# Antibody mutations against a NifU N-terminal domain protein

The target is the NIF system FeS cluster assembly NifU N-terminal domain-containing protein from a Planctomycetota bacterium: MSILDEHFRNPSNAGVLEDADLRVEVENPVCGDLLRLFIARDEEGLVRDARFQVYGCPAAIGVGSLLTEVVSGKSREEVRELDREKIEAMIGGLPDDKEHAIVLAVDALKQVDGNW

The starting antibody Fv, numbered sequentially along each chain, is: VH: DVQLQESGPSLVKPSQTLSLTCSVTGDSITNSAWSWIRKFPGNRLEYMGYVGSFGSTYYNPSLKSRISITRDTSKNQYYLDLNSVTTEDTATYYCANLKNPYWGQGTLVTVSA VL: DIVLTQSPATLSVTPGNSVSLSCRASQSISKYLHWYQQKSHESPRLLIKFATQLESGIPSRFSGSGSGTDFTLSINSVETEDFGMYFCQQSSDYPLTFGGGTKLEIK

Structure prediction before any mutation:
């Protein structure tokens, strides 16, 4: 069972974060997978809390869950440094048929940085 | 049956805003992402962006801050605004749902003095 | 941006012969490559999705192959209605991008 499968079955931080001060949404217009990321930052600009919602396949749910765990406690600069290669390393590689899910995650992080 | 129909002016002067409407029938625009794509003379296609199921947008960085995609769910329409056009924006503009997919017929917009 | 390079730019063929059209991606896009046909004055028509899956209603003389960076659209026994433009399109990364196209024309 892959790391993404574990996150799909036992997602961390699913749901809305009502006190989020940063909200991003990415959607794949071809497959229809959608990821929302909700972030609350502390006064020092670190991620205090993160939540996600996904409409999509199990891989997209798994990636959303992983992403909330990865960004917690991070600064903007640390979030900016989370590229595709680093995220793939955290999950121990990525089967070809699940690459679309990591694209959603990477785009969500780009939007987080762009809207910080 | 889902149908998409582009409408708007066929001629726009340089420096003006190009504004197009896509009218959608047969499905609600709140059910998926809806895209704008253009084809230049010479058959090069460019993905411009989308408005998503919940109203968020994505824009191709090549269009930077010139592009705006909006929607009106009560009319089941979505819109393209492209600011500060030049003759290089002359193209056939398509609205599309790439999931199914469904494409509009396309509308040629010429940017000329 | 992911660049899709299609070759040849123009392919002349006698009806009844078979052809192959190439699409090469600048980085791996796995199976997230789609093939469209566009005839004069028509909207793009999806032929193949996810590299190999024939779209409903498309003749079986069309087939797709490849993964990663190298993709091929094959047309067995070209018919006169097959002439027109062919585009590949990737959905692996944003922005979505299209190839430059191959014009299939009568020899």
């Amino acid at each position: 069972m892959s790391i993404l499968d574990e996150h799909f079955r036992n997602p961390s931080n699913a749901g809305v974060l009502e006190d989020a001060d940063l909200r991003v949404e990415v959607e794949n217009p071809v497959c229809g997978d959608l990821l929302r990321l909700f972030i609350a930052r502390d006064e020092e600009g670190l991620v205090r809390d993160a939540r996600f919602q996904v409409y999509g396949c199990p891989a997209a749910i798994g990636v959303g869950s992983l992403l909330t765990e990865v960004v917690s406690g991070k600064s903007r600069e640390e979030v900016r440094e989370l590229d595709r290669e680093k995220i793939e390393a955290m999950i121990g590689g990525l089967p070809d048929d699940k690459e679309h899910a990591i694209v959603l995650a990477v785009d969500a992080l780009k939007q987080v940085d762009g809207n910080w | 049956d889902v149908q998409l129909q582009e409408s708007g002016p066929s001629l726009v002067k340089p420096s003006q805003t190009l504004s197009l409407t896509c009218s959608v029938t047969g499905d609600s625009i709140t059910n998926s992402a809806w895209s704008w794509i253009r084809k230049f003379p010479g058959n090069r296609l460019e993905y411009m962006g989308y408005v998503g199921s919940f109203g968020s947008t994505y824009y191709n960085p090549s269009l930077k801050s010139r592009i705006s995609i909006t929607r009106d769910t009560s009319k089941n329409q979505y819109y393209l605004d492209l600011n500060s056009v030049t003759t290089e924006d002359t193209a056939t503009y398509y609205c599309a749902n790439l999931k199914n997919p469904y494409w509009g017929q396309g509308t040629l917009v010429t940017v000329s003095a | 941006d992911i660049v899709l390079t299609q070759s040849p730019a123009t392919l002349s063929v006698t009806p009844g012969n078979s052809v192959s059209l190439s699409c090469r991606a600048s980085q791996s896009i796995s199976k997230y490559l789609h093939w469209y046909q566009q005839k004069s004055h028509e909207s793009p028509r999806l032929l193949i999705k996810f590299a190999t899956q024939l779209e409903s209603g498309i003749p079986s003389r069309f087939s797709g192959s490849g993964s990663g960076t190298d993709f091929t659209l094959s047309i067995n026994s070209v018919e006169t209605e097959d002439f027109g433009m062919y585009f590949c399109q990737q959905s692996s990364d944003y922005p979505l991008t299209f190839g430059g196209g191959t014009k299939l024309e009568i020899k």

Every structure here, and every gain, loss or tie, is computed rather than measured.

## Light Leu96 to Phe

What does a ring do at light Leu96, which grazes target Pro29 and Val30?

Predicted affinity is about the same as for the starting design, which remains the reference. Phe rests more fully against both residues, apparently without benefit.

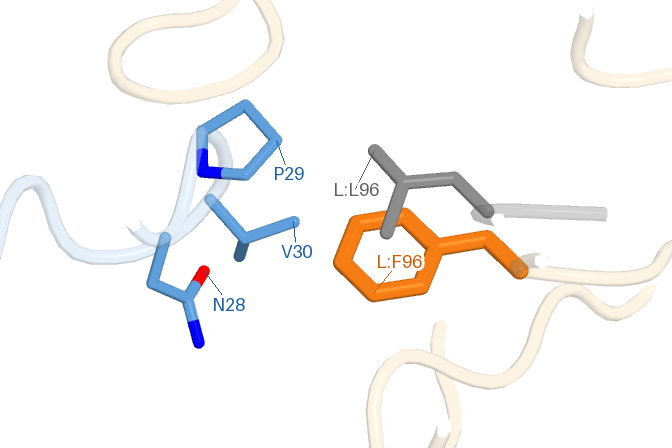
Light Leu96 (gray) to Phe (orange), with target Asn28, Pro29 and Val30 (blue). Here and below, any dashes link polar atoms that lie close in one sampled model; the text counts only contacts that most of the models share.

## Heavy Ala33 to Lys, Phe54 to Gly, Ser56 to Pro; light Tyr94 to Phe

What if these change together? Heavy Ala33 and light Tyr94 hydrogen-bond to target Glu27 and touch Pro29. Heavy Phe54 lies against target Leu34, Arg36 and Tyr55, and heavy Ser56 hydrogen-bonds to target Glu25.

Predicted affinity is far lower, and the variant cannot be placed reliably. Losing hydroxyls and crowding the Ala33 site could both contribute.

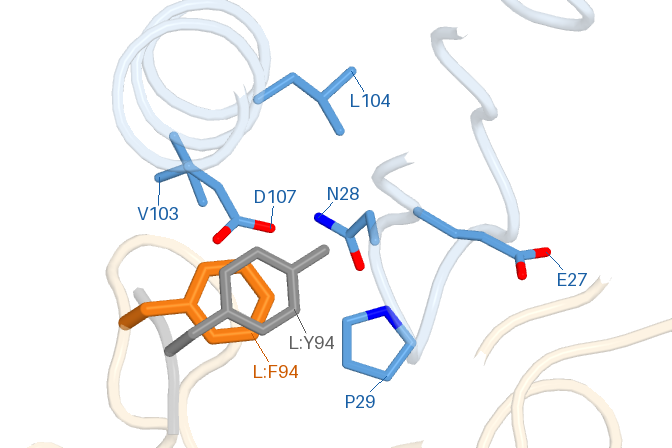
Light Tyr94 to Phe, near target Glu27, Pro29 and Asp107.

## Heavy Phe54 to Asp

Can an acid replace heavy Phe54 against target Leu34, Arg36 and Tyr55?

The mutation is predicted to impair binding. Asp sits near target Glu25 instead of pairing with Arg36, and heavy Ser56 loses its bond to Glu25. Repulsion between the acids probably outweighs new light-chain contacts with target Asn28 and Val30.

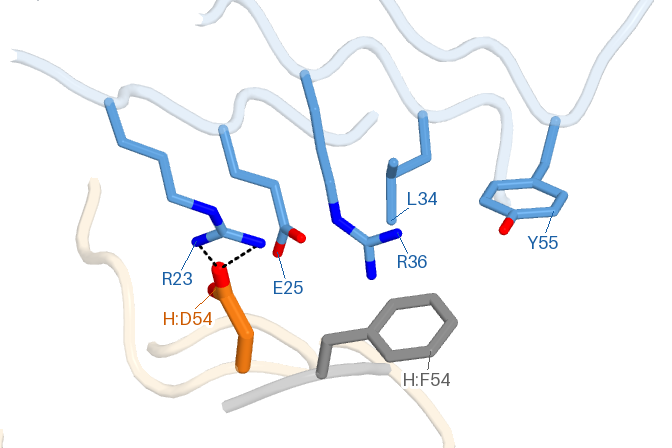
Heavy Phe54 to Asp, among target Glu25, Leu34, Arg36 and Tyr55.

## Light Ser28 to Pro

Does proline matter at light Ser28, a CDR-L1 residue with no lasting target contact?

The modelled interface is about as good as before. Pro only brushes target Glu99, probably too peripheral a contact to count.

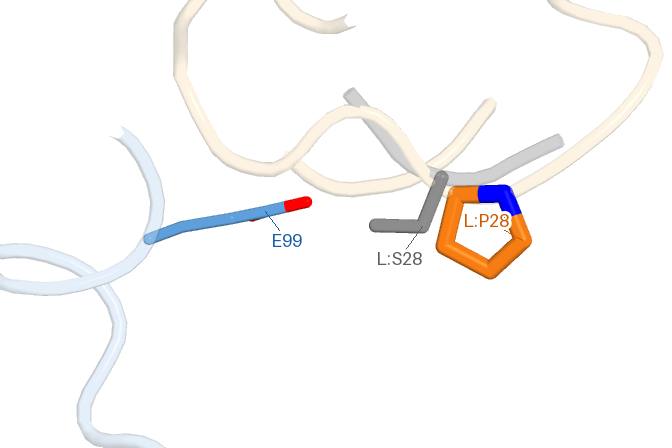
Light Ser28 to Pro, with target Glu99.

## Heavy Gly52 to Ala, Ser56 to Arg, Lys99 to Phe; light Ser30 to Ala

How does this combination fare? Heavy Gly52 skims target Glu27, heavy Ser56 bonds to target Glu25, and light Ser30 skims target Asp96 and Glu99. Heavy Lys99 makes a backbone hydrogen bond with target Pro29 and lies along Val30 to Gly32.

The modelled interface deteriorates sharply, leaving no trustworthy pose. Arg might seem suited to Glu25, but it may be too long here. No single mutation can be blamed.

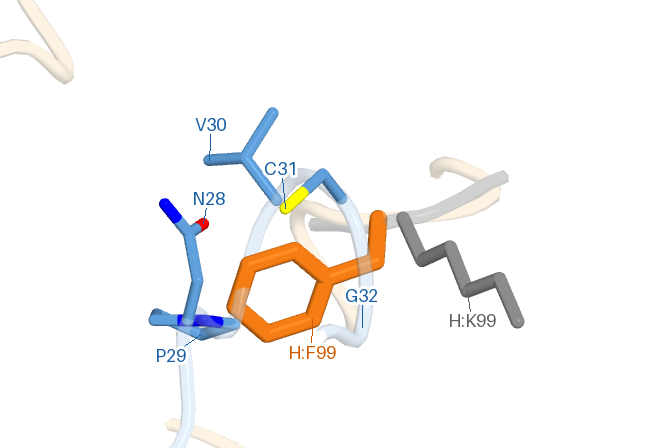
Heavy Lys99 to Phe, overlaid on the reference pose by target Pro29, Val30 and Cys31.

## Heavy Ser56 to Tyr, Leu98 to Phe; light Ser28 to Glu, Ser92 to Asn

What comes of enlarging these side chains? Heavy Ser56 bonds to target Glu25, and heavy Leu98 rests on target Val30. Light Ser28 is free, while light Ser92 grazes target Val103.

The set is expected to reduce affinity greatly, and its placement is uncertain. The rings may crowd sites that fit smaller residues.

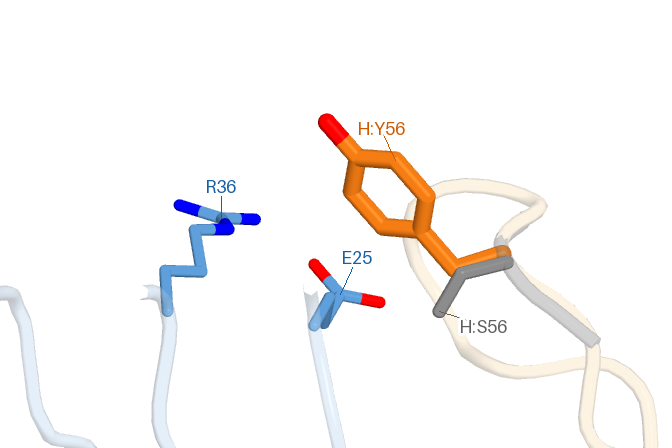
Heavy Ser56 to Tyr, overlaid on the reference pose by target Glu25 and Arg36.

## Heavy Phe54 to Gln

Can a neutral amide stand in for heavy Phe54 beside target Leu34, Arg36 and Tyr55?

Predicted affinity holds roughly steady. Gln hydrogen-bonds to target Arg36, and light Tyr32 gains a bond to target Asp96, while heavy Ala33 and Leu98 lose contacts. The ring seems dispensable, which points to charge as the trouble with Asp.

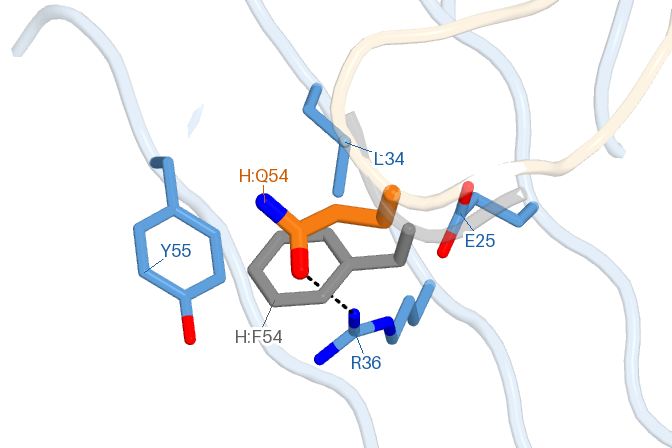
Heavy Phe54 to Gln, among target Glu25, Leu34, Arg36 and Tyr55.

## Heavy Phe54 to Tyr; light Tyr32 to Trp, Ser91 to Gly, Tyr94 to Val

What happens when both chains are reshaped? Heavy Phe54 covers target Leu34, Arg36 and Tyr55. Light Tyr32 meets target Glu99 and His100, light Ser91 meets target Val30, and light Tyr94 meets target Glu27, Pro29 and Asp107.

Predicted binding changes little. Heavy Tyr54 keeps the old ring's partners. In the light chain, Trp32 touches target Cys31 and His100, Gly91 bonds through its backbone to target Asn28, and Val94 hardly reaches the target. Gains and losses may cancel.

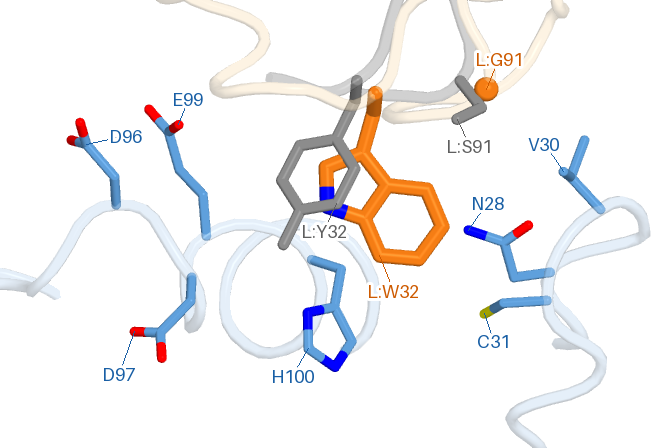
Light Tyr32 to Trp and Ser91 to Gly, near target Asn28, Val30, Cys31 and His100.

## Light Ser92 to Gly

What follows from removing the side chain of light Ser92, which grazes target Val103?

Predicted affinity is higher, and this variant becomes the reference. Gly only brushes target Arg84 and Val103, so the contacts do not explain the gain. Glycine's backbone freedom may help CDR-L3 settle.

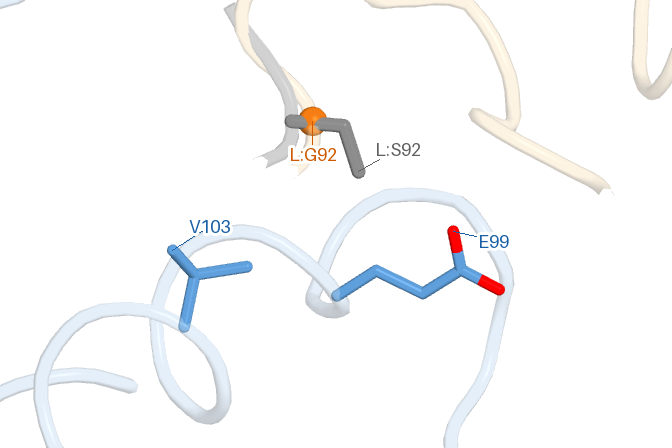
Light Ser92 to Gly, near target Glu99 and Val103.

## Heavy Ser56 to Asn, Leu98 to Trp; light Phe50 to Tyr, Asp93 to Ser

How does the new reference take these mutations? Heavy Ser56 bonds to target Glu25. Heavy Leu98 and, faintly, light Phe50 touch target Val30, while light Asp93 skims target Arg84 and Val103.

They are predicted to impair binding severely, with no dependable pose. Every steep drop so far involves replacing heavy Ser56, though never alone. A ring at heavy 98 is also a recurring suspect.

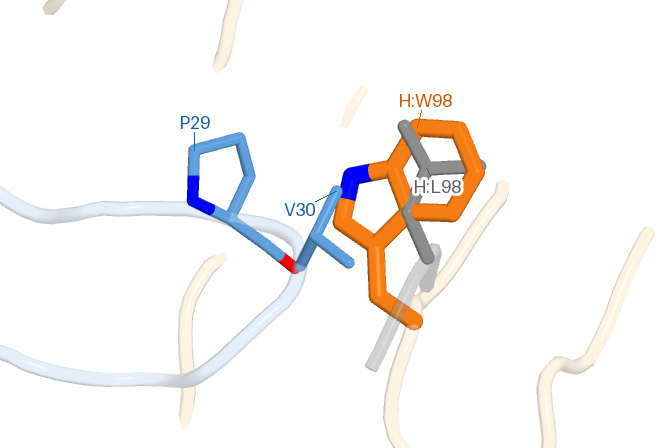
Heavy Leu98 to Trp, overlaid on the reference pose by target Pro29 and Val30.

## Heavy Ser53 to Thr

What does an added methyl do at heavy Ser53, whose backbone and hydroxyl hydrogen-bond to target Glu27?

The modelled interface improves, and Thr joins the reference. The bonds to Glu27 persist, and light Leu96 now rests on target Pro29. Branching may steady the hydroxyl in a useful orientation.

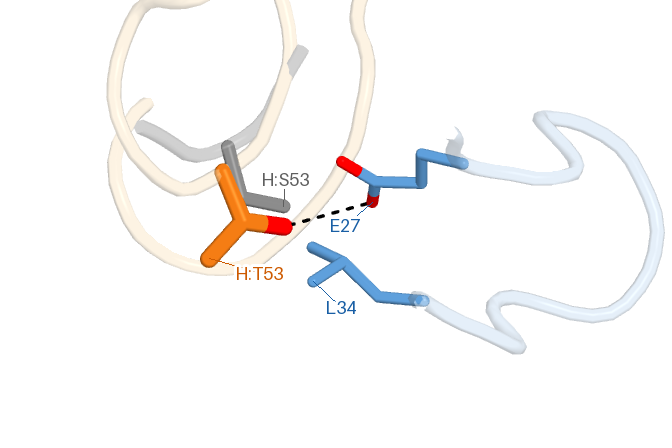
Heavy Ser53 to Thr, with target Glu27 and Leu34.

## Light Glu55 to Gln

Does the charge of light Glu55 matter, given that it has no lasting target contact?

Predicted affinity is essentially unchanged, so Glu stays. Gln also remains clear of the target. Light Ser30 and Lys49 gain contacts while light Leu96 loses one, apparently an even trade.

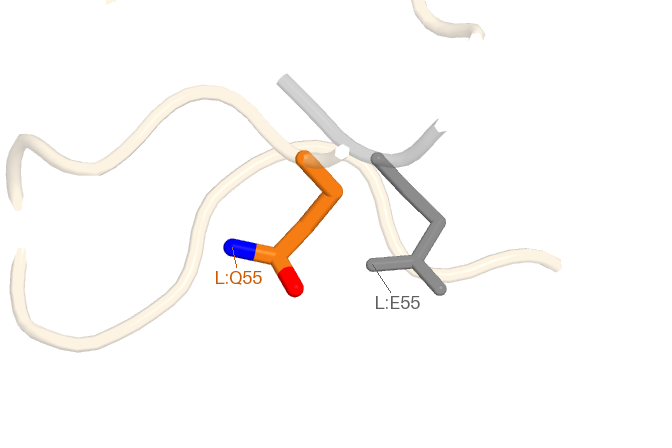
Light Glu55 to Gln, with no target residue close enough to draw.

## Light Gln53 to Thr

What about shortening light Gln53, another CDR-L2 residue away from the target?

The mutation is expected to leave affinity much as it is. Thr makes no steady contact either, which probably explains the indifference.

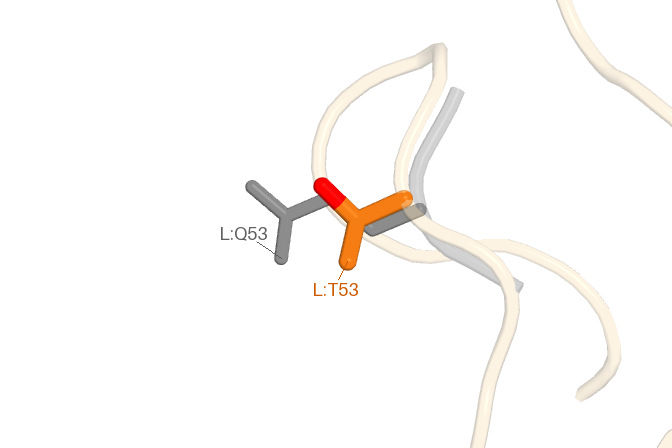
Light Gln53 to Thr, with no target residue near enough to show.

## Light Tyr32 to Phe, Glu55 to Gln, Asp93 to Gly, Tyr94 to Leu

What if the light chain sheds these hydroxyls and acids? Tyr32 hydrogen-bonds to target His100, Glu55 is free, and Asp93 grazes target Val103. Tyr94 bonds to the backbone of target Glu27 and touches Val26, Val103 and Asp107.

Together they are expected to enhance affinity, and all enter the reference. Light Phe32 lies against target Glu99, His100 and Val103. Light Leu94 touches target Pro29 and Asp107, and its backbone bonds to Asp107 and Lys110. Light Gly93 skims target Val103 and Asp107, while heavy Phe54 and light Ser30 lose some contacts.

A closer fit to the helix and less negative charge near target Asp107 may help. Only light Gln55 has been tested alone, with no clear effect, so credit stays with the set.

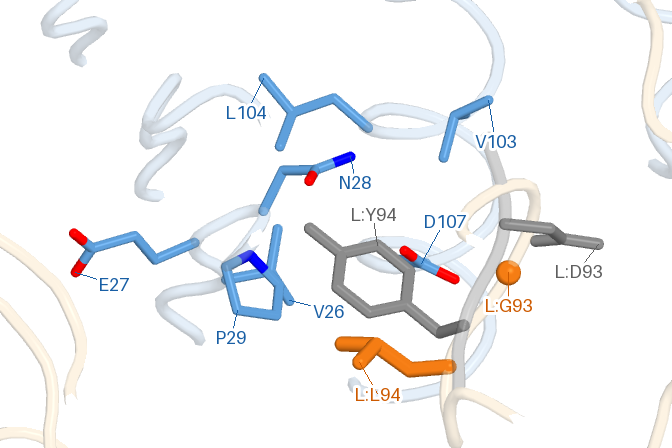
Light Tyr94 to Leu and Asp93 to Gly, near target Glu27, Pro29, Val103 and Asp107.

## Heavy Gly52 to Ser

What does a hydroxyl bring to heavy Gly52, which skims target Glu27?

Predicted affinity stays level, and Gly is kept. Ser hydrogen-bonds to target Glu25 and presses against Glu27, but light Leu94 loses touch with target Pro29. The new bond may merely repay the cost of shedding water.

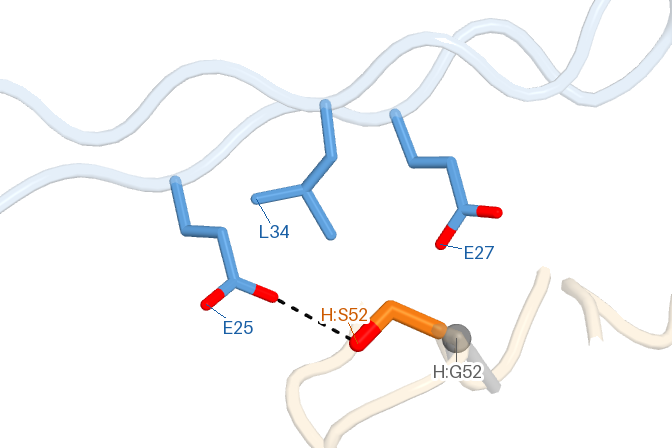
Heavy Gly52 to Ser, with target Glu25, Glu27 and Leu34.

## Heavy Lys99 to Arg

Can Arg replace heavy Lys99, which bonds to the backbone of target Pro29 and touches Val30?

The modelled interface neither improves nor deteriorates appreciably, so Lys stays. Arg loses the Val30 contact but keeps the backbone bond, which may matter more.

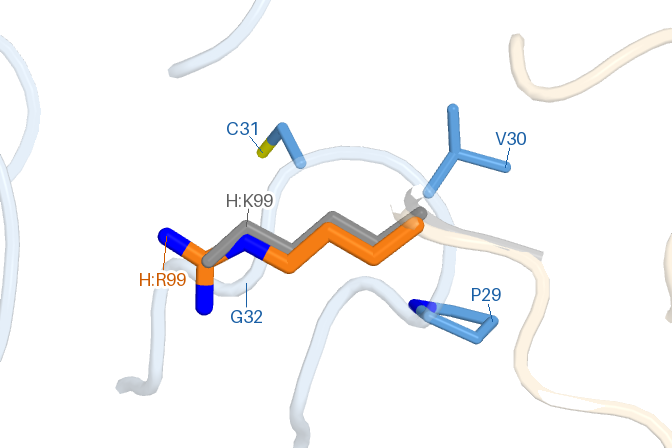
Heavy Lys99 to Arg, by target Pro29, Val30, Cys31 and Gly32.

## The resulting design

The best design carries heavy Ser53 to Thr, plus light Tyr32 to Phe, Glu55 to Gln, Ser92 to Gly, Asp93 to Gly and Tyr94 to Leu. Its interface is confidently modelled, and its predicted affinity is far higher than at the start.

Its sequence is: VH: DVQLQESGPSLVKPSQTLSLTCSVTGDSITNSAWSWIRKFPGNRLEYMGYVGTFGSTYYNPSLKSRISITRDTSKNQYYLDLNSVTTEDTATYYCANLKNPYWGQGTLVTVSA VL: DIVLTQSPATLSVTPGNSVSLSCRASQSISKFLHWYQQKSHESPRLLIKFATQLQSGIPSRFSGSGSGTDFTLSINSVETEDFGMYFCQQSGGLPLTFGGGTKLEIK

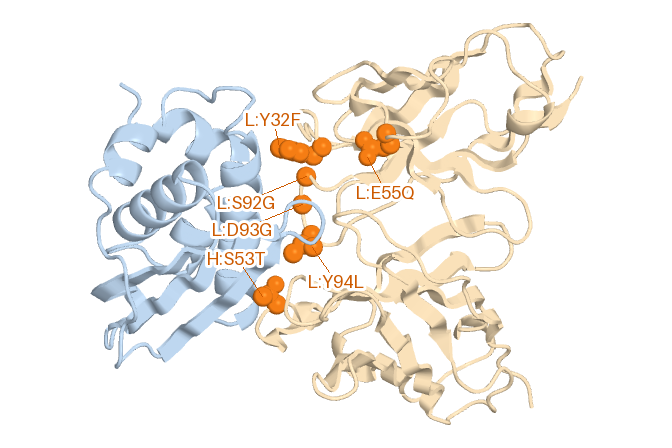
The final complex, with the target pale blue, the antibody pale orange and mutated side chains as orange spheres.

## What does this target want from a binder?

Along the target strand bearing Glu25 and Glu27, the predictions favor small hydroxyl residues, Thr at heavy 53 and Ser at heavy 56, supported by heavy Ala33 and Tyr50. Heavy 54 accepts Phe or Gln. At target Pro29 and Val30, they retain the backbone bond from heavy 99, whether Lys or Arg, and nonpolar contact from light Leu96.

Against the target helix spanning Glu99 to Lys110, they favor Gly at light 92 and, as a group, light Phe32, Gly93 and Leu94.

They disfavor an acid at heavy 54. Combinations that replace heavy Ser56, including those with rings at heavy 98 or 99, fare worst, though the individual causes remain unresolved. Single mutations outside the interface offer little predicted benefit.